# Reading the interface of a minibinder and a STAS domain

The target is a STAS domain-containing protein from Streptomyces, and the sequence used here may be a single domain of it. Its site combines helices and loops. A polar region includes Asp27, His28, Arg31, Asp59, Ser60 and His64, and a hydrophobic patch includes Leu63, Val92, Leu95, Ala96, Leu99 and Leu102.

Target sequence: MRIPFTVTHTRSDRGRADVLSPAGEIDHEARPALERTLDALSRPVGQVHLDMARVTFMDSAGLHFLARLELLVGLDGGRLRVTGLGAQPSRVVDLARTLPSLPDLLVSADCVR

The binder has 68 residues and meets the site with two helices.

Starting binder: SEELRRRFLARWRFLLRMYRAFQERARAPGLSPEERADAESVVRRSRIELESVRDEYRAELAREEAAQ

Computed backbone of the complex, before any changes:
């Protein structure tokens, strides 16, 4: 089955700067592409810009991806910037943040709608 | 392997925590219709993904054992 989900990944020639631009729906079918993207990050992770402007839907797979990305960036002492969260992804992130049993998502990220 | 087990446990624990938390939230009052639909979608998809993650892990263990 073909997955409509894609990720555009741009790296700086100077290293340690990555732009991630997923497009489509972030669900269970997106997992292989997201894992490949995380594996391809320049290490140690420096600056990561996650551009969510083309993401129309996400569920638990999206939350898991955000949590993993934030963790990886933080472990390496880098910085995460998130832009373009649409209405549905914003609602899911905001709901997750209200749940005391879940880790606070995107607390170390510079998040701009 | 230890790395395979570690990745599985990290994914499993996060998904299970999400499943339970969103299930509880979806049953409580105070959500807009859009928020309730999103919470219910997370619950449904988390359960499916929990099963998928477990099955994938078991298959990978079987492949590692067969390669030995």
């Amino acid at each position: 089955m073909r997955i409509p989900f894609t990720v555009t990944h741009t790296r700086s020639d100077r290293g340690r700067a990555d732009v991630l631009s997923p497009a489509g729906e972030i669900d269970h079918e997106a997992r292989p592409a997201l894992e490949r993207t995380l594996d391809a990050l320049s290490r140690p992770v420096g600056q990561v810009h996650l551009d969510m402007a083309r993401v129309t839907f996400m569920d638990s797979a999206g939350l898991h991806f955000l949590a993993r990305l934030e963790l990886l960036v933080g472990l390496d002492g880098g910085r995460l910037r998130v832009t373009g969260l649409g209405a549905q992804p914003s609602r899911v992130v905001d709901l997750a943040r209200t749940l005391p049993s879940l880790p606070d998502l995107l607390v170390s990220a510079d998040c701009v709608r | 392997s230890e790395e395979l087990r570690r990745r599985f446990l990290a994914r499993w624990r996060f998904l299970l925590r999400m499943y339970r938390a969103f299930q509880e939230r979806a049953r409580a009052p105070g959500l807009s219709p859009e928020e309730r639909a999103d919470a219910e979608s997370v619950v449904r998809r988390s359960r499916i993904e929990l099963e998928s993650v477990r099955d994938e892990y078991r298959a990978e263990l079987a492949r590692e054992e067969a390669a030995q």

All structures here are predicted, and every verdict on binding is calculated from them, not measured. Each mutant carries one mutation in the binder and is compared with the running best, initially the starting design.

## Around target His64 and Ser60

Problem: Binder Arg11, in the first helix, forms a salt bridge with target Glu35 but lies near the like charge of target Arg31. How does Arg11Ser fare?

Solution: The mutant scores above the starting design and becomes the running best. Ser11 only grazes target His64, so relief of charge repulsion probably outweighs the lost salt bridge.

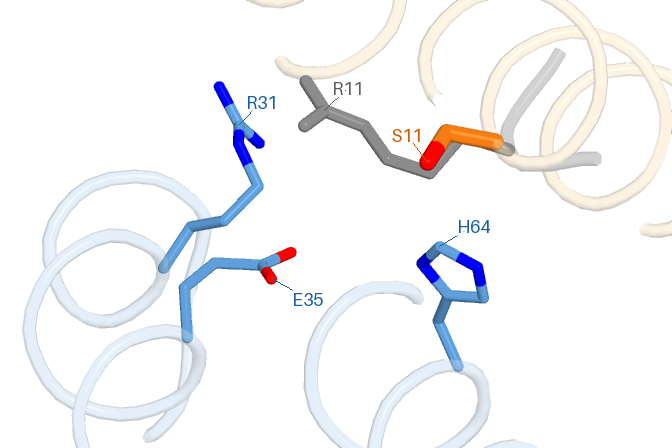
Arg11Ser with the old side chain in gray, the new one in orange, and target Arg31, Glu35 and His64 in blue. Throughout, dashed lines are the polar contacts of just the one model drawn; the text counts only contacts that most of the models share.

Problem: Binder Leu15, also in the first helix, makes glancing contact with target Ser60 and His64. What does Leu15Ile do?

Solution: The score is about level, and Leu15 stays. Isoleucine packs against target His64, but binder Glu49 loses its salt bridge to target Arg31, and the two effects may cancel.

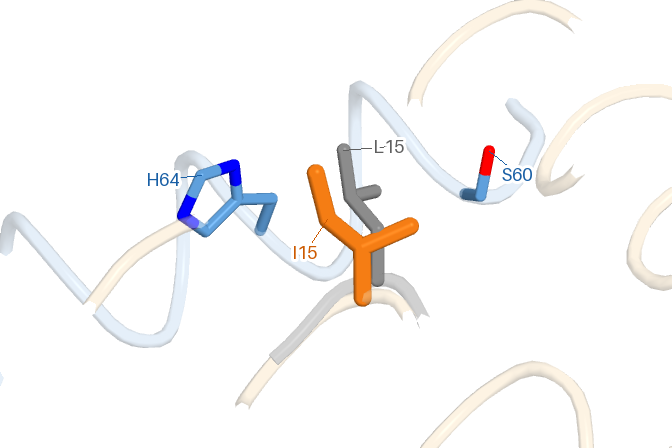
Leu15Ile beside target Ser60 and His64.

Problem: Binder Glu49, in the second helix, rests on target His28 and pairs with Arg31. What follows from Glu49Tyr?

Solution: The modelled interface improves greatly, and the mutation is carried forward. Tyr49 lies against target His28, Arg31, Ser60, Ala61 and His64, and hydrogen bonds to His64. A broad ring with a polar tip seems to suit this surface better than a charged side chain, even though binder Phe14 and Ala21 give up some packing.

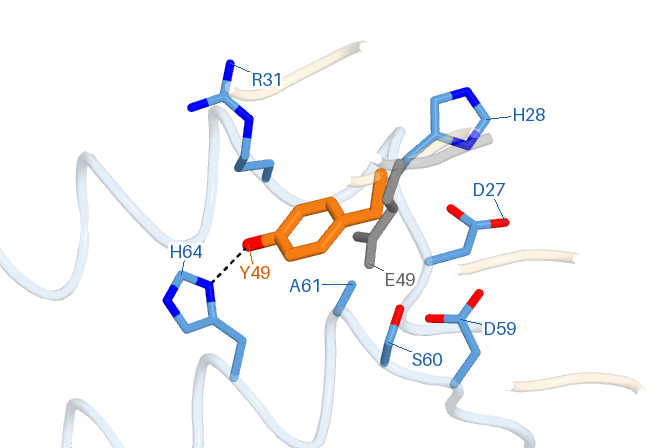
Glu49Tyr among target His28, Arg31, Ser60, Ala61 and His64.

Problem: Binder Met18 reaches from the first helix to target Ser60, Leu63 and Leu102. How does Met18Ile compare?

Solution: The calculation disfavors it, so methionine remains. Ile18 keeps only the contact with target Leu102, and a salt bridge between binder Arg7 and target Glu35 disappears. The shorter, branched side chain probably cannot span the same surface.

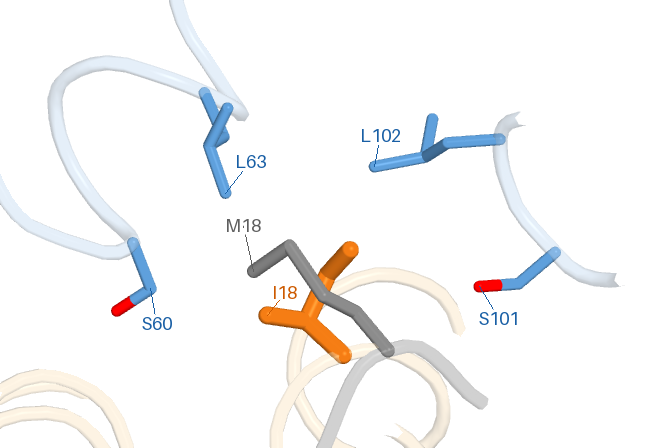
Met18Ile near target Ser60, Leu63 and Leu102.

## Target Val92 and the Ser101 loop

Problem: Binder Val42, in the second helix, just brushes target Asp59, Ser60 and Val92. What is the effect of Val42Ile?

Solution: Predicted binding hardly changes, and valine is kept. Ile42 packs on target Val92 while binder Asp38 stops doing so, which looks like an even trade. Binder Ser52 also meets target His28, with no evident net benefit.

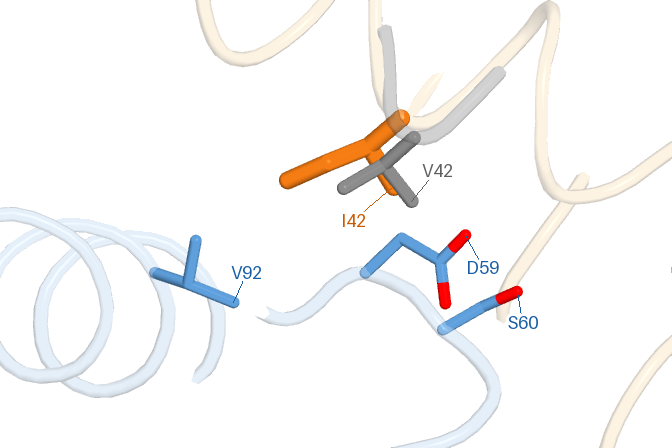
Val42Ile with target Asp59, Ser60 and Val92.

Problem: Binder Arg17, in the first helix, leans on Ser101 in a target loop. What happens with Arg17Ile?

Solution: The mutant scores about the same as the running best and is not adopted. Isoleucine also rests on target Ser101, suggesting that this contact needs no charge.

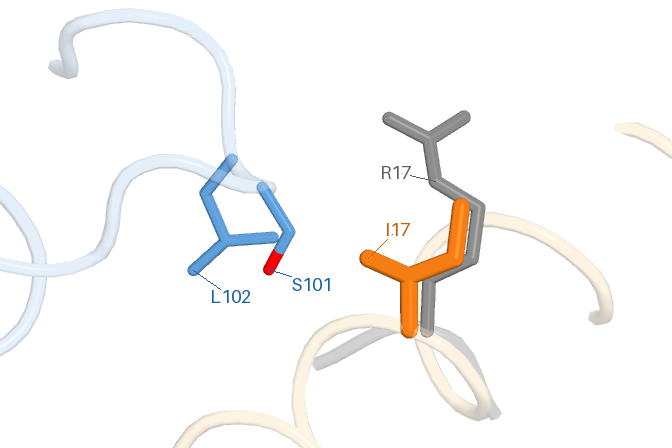
Arg17Ile next to target Ser101 and Leu102.

Problem: With binder Arg17 still against target Ser101, how does Arg17Lys do?

Solution: The calculation has no clear preference, and arginine stays. Lysine preserves the contact with target Ser101, which apparently accepts several aliphatic stems.

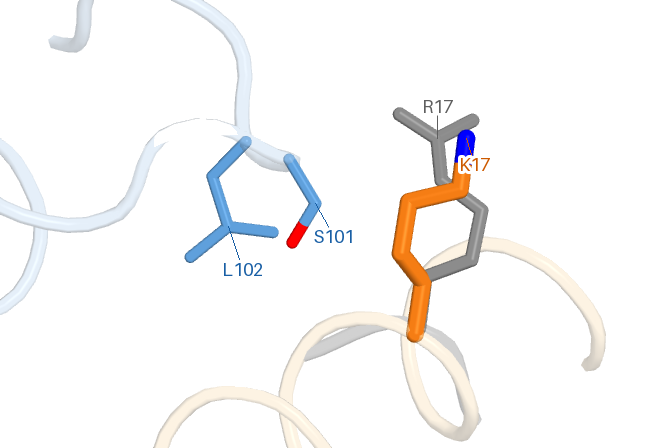
Arg17Lys next to target Ser101 and Leu102.

## Across the site from target His64 to Leu102

Problem: Binder Ser11 lightly touches target His64. Where does Ser11Thr, which adds a methyl group, leave the design?

Solution: It scores below the running best, so serine is retained. Thr11 packs against target His64. Elsewhere, binder Glu34 gains a salt bridge to target Arg91, and binder Asp38 leaves target Val92. Branching may be awkward here, but the contacts do not clearly explain the decline.

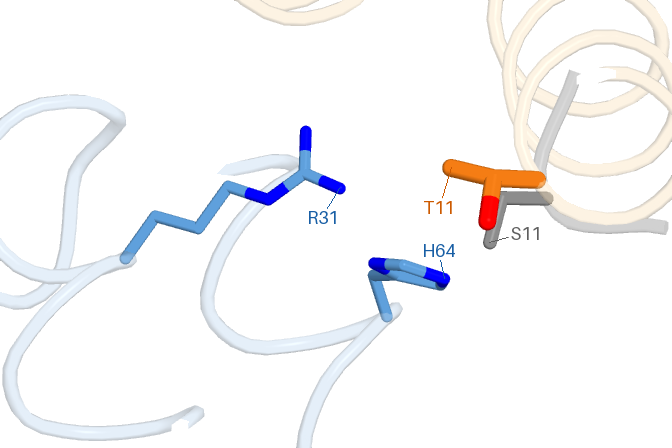
Ser11Thr near target Arg31 and His64.

Problem: Binder Ser46, in the second helix, hydrogen bonds to target Ser60. What comes of Ser46Asn?

Solution: This mutation is predicted to destabilize the complex and is dropped. Asn46 packs and hydrogen bonds with target Asp59 and Ser60, but the binder shifts. Its Phe14 trades target Ala67 for Leu63, and its Arg7 parts from target Glu35. The larger side chain may win local bonds at the expense of the overall fit.

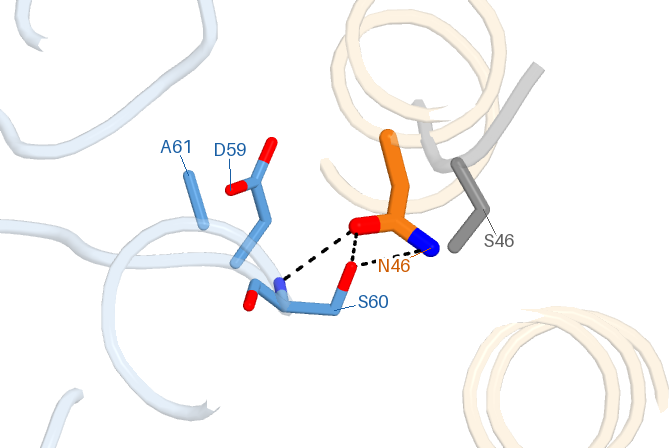
Ser46Asn with target Asp59, Ser60 and Ala61.

Problem: Binder Val42 has only faint contact with target Asp59, Ser60 and Val92. How does Val42Trp turn out?

Solution: The modelled interface deteriorates sharply, and Val42 stays. Tryptophan packs against target Asp59, Val92 and Leu95, but the binder moves. Binder Met18 loses target Leu102, and binder Phe22 loses target Leu63 and Ala96. A space that tolerates isoleucine seems too small for an indole ring.

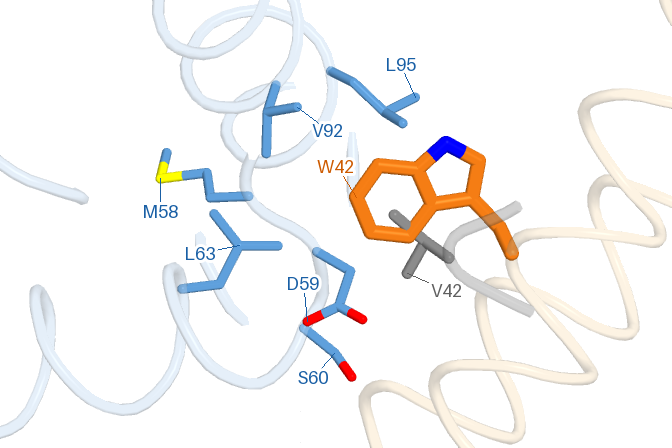
Val42Trp among target Asp59, Ser60, Leu63, Val92 and Leu95.

Problem: Binder Arg17 rests on target Ser101. What does the aromatic replacement Arg17Tyr bring?

Solution: By the model, the mutant is less likely to bind, and it is set aside. Tyr17 contacts target Leu102 instead. Binder Met18 leaves target Ser60 and Leu102 for Leu99, which binder Arg25 no longer touches. Unlike isoleucine or lysine, the ring appears to disrupt its neighbors' packing.

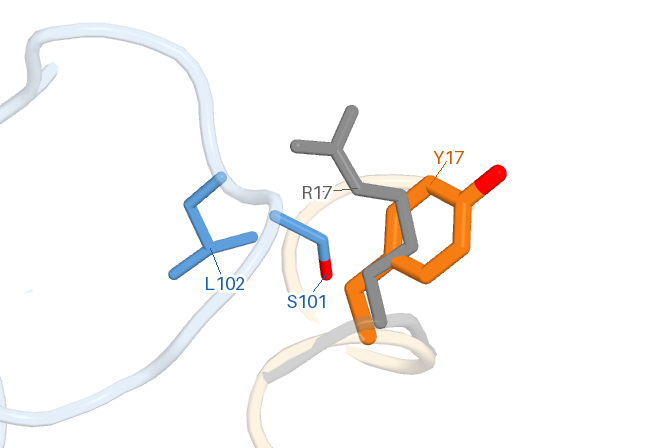
Arg17Tyr beside target Ser101 and Leu102.

## The edge at target Asp27 and His28

Problem: Binder Arg45, in the second helix, forms salt bridges with target Asp27 and Asp59 and packs on Phe57 and Asp59. How does Arg45Gln fare?

Solution: The score falls below that of the running best, which keeps its arginine. Gln45 retains only the packing on target Asp59. These acidic loop residues probably call for a long, positively charged partner.

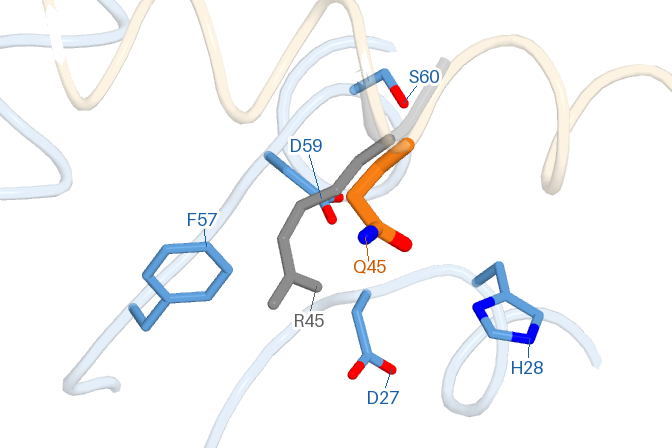
Arg45Gln facing target Asp27, Phe57 and Asp59.

Problem: Binder Ile48, a turn further along, lies against target His28. What does Ile48Arg do?

Solution: It is predicted to stabilize the complex, giving a new running best. Arg48 keeps the packing and adds a hydrogen bond to target His28, while binder Asp38 gains one to target Gln88. These bonds plausibly outweigh the contacts that binder Ser46 and Tyr49 lose with target Ser60.

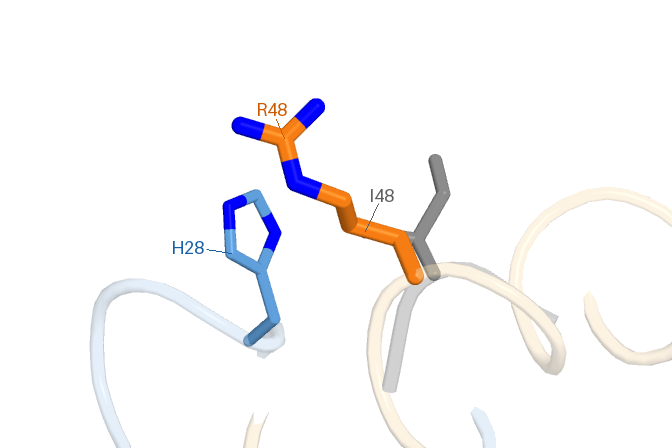
Ile48Arg against target His28.

## The target's leucine patch and His64

Problem: Binder Met18 spans target Ser60, Leu63 and Leu102. What is the result of Met18Gln?

Solution: The calculation strongly disfavors the mutant, and Met18 is kept. No reliable binding arrangement emerges, so new contacts cannot be described. Glutamine is similar in length but polar, which, together with the isoleucine result, suggests a need for both reach and hydrophobicity.

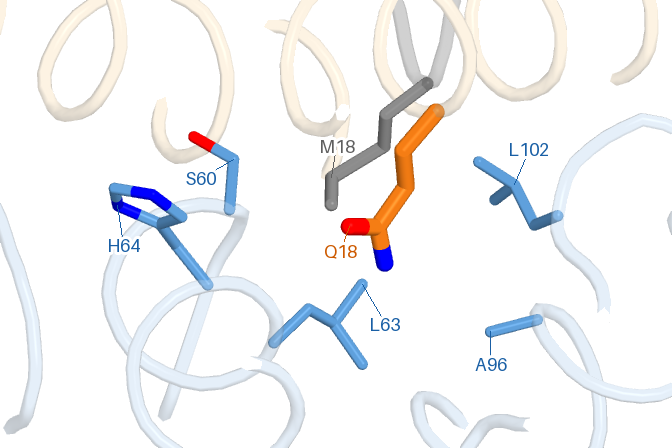
Met18Gln, laid onto the earlier design's pose, near target Ser60, Leu63 and Leu102.

Problem: Binder Phe22, in the first helix, sits against target Leu63, Leu95, Ala96 and Leu99. How does Phe22Trp compare?

Solution: It scores far below the running best, so phenylalanine remains. Trp22 keeps those contacts and adds target Val92, which binder Asp38 loses. Binder Ser46 regains its hydrogen bond to target Ser60, but binder Arg45 comes near the like charge of target Arg2. Crowding is plausible, though the contacts hardly account for so large a drop.

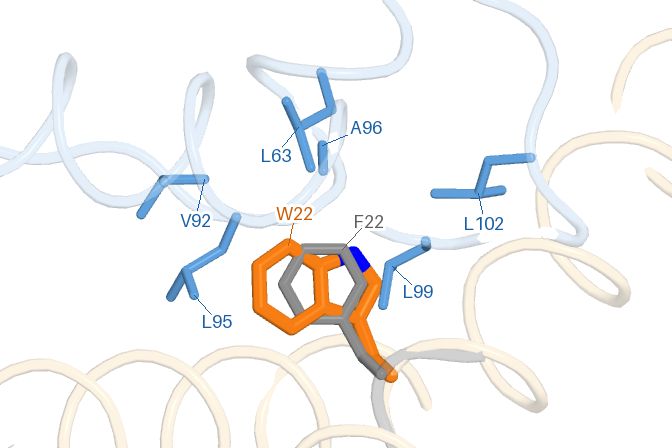
Phe22Trp among target Leu63, Val92, Leu95, Ala96 and Leu99.

Problem: Binder Tyr49 packs on target His28, Arg31, Ala61 and His64, and hydrogen bonds to His64. What happens with Tyr49Phe?

Solution: The model finds this mutant much less likely to bind, and tyrosine stays. Phe49 covers the same residues plus target Ser60, but has no hydroxyl to bond with His64. Packing also rearranges around binder Arg17, Met18 and Phe22. The hydroxyl therefore seems central to what tyrosine contributes.

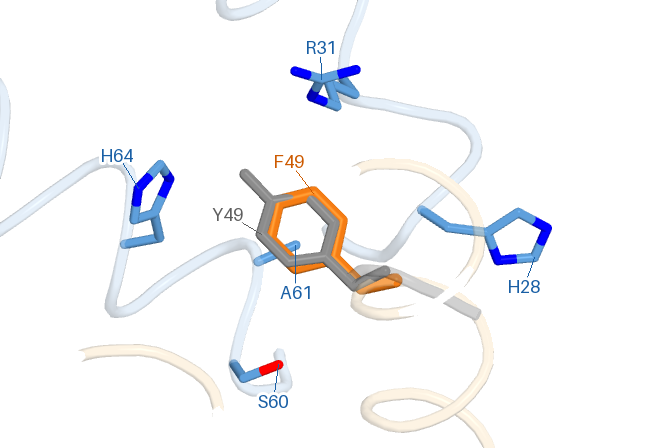
Tyr49Phe among target His28, Arg31, Ser60, Ala61 and His64.

## What this target wants from a binder

The best design overall combines Arg11Ser, Glu49Tyr and Ile48Arg. It scores far above the starting design, and its interface is predicted with confidence.

Final binder: SEELRRRFLASWRFLLRMYRAFQERARAPGLSPEERADAESVVRRSRRYLESVRDEYRAELAREEAAQ

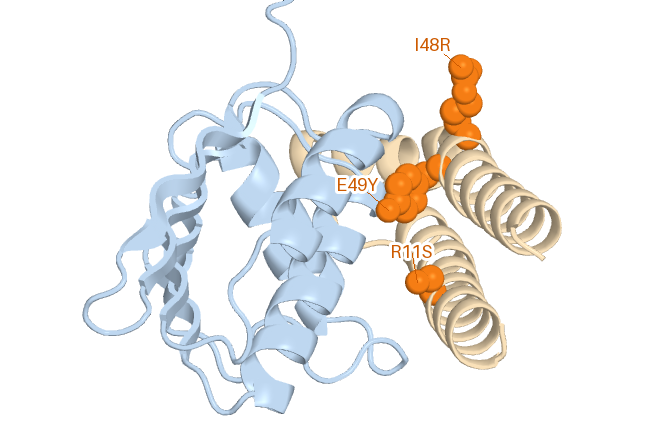
The final complex, with the target in pale blue, the binder in pale orange, and side chains that differ from the start as orange spheres.

On the binder's second helix, the predictions favor tyrosine at position 49, with its ring on the target's polar surface and its hydroxyl bonded to target His64. They also favor arginine at 45 for target Asp27 and Asp59, and arginine at 48 for target His28. Positions 42 and 46 do best with modest side chains: valine or isoleucine at 42, and serine at 46.

On the first helix, the calculations prefer methionine at 18 and phenylalanine at 22 against the target's leucines. Position 11 favors a small, uncharged serine, which hydrogen bonds to target His64 in the final model. Position 15 accepts leucine or isoleucine, and 17 accepts arginine, lysine or isoleucine.

The predictions argue against arginine or threonine at binder position 11, a branched or polar replacement at 18, and removing the charge at 45 or the hydroxyl at 49. They also disfavor tyrosine at 17, tryptophan at 22 or 42, and asparagine at 46, where a new local contact comes with lost packing elsewhere.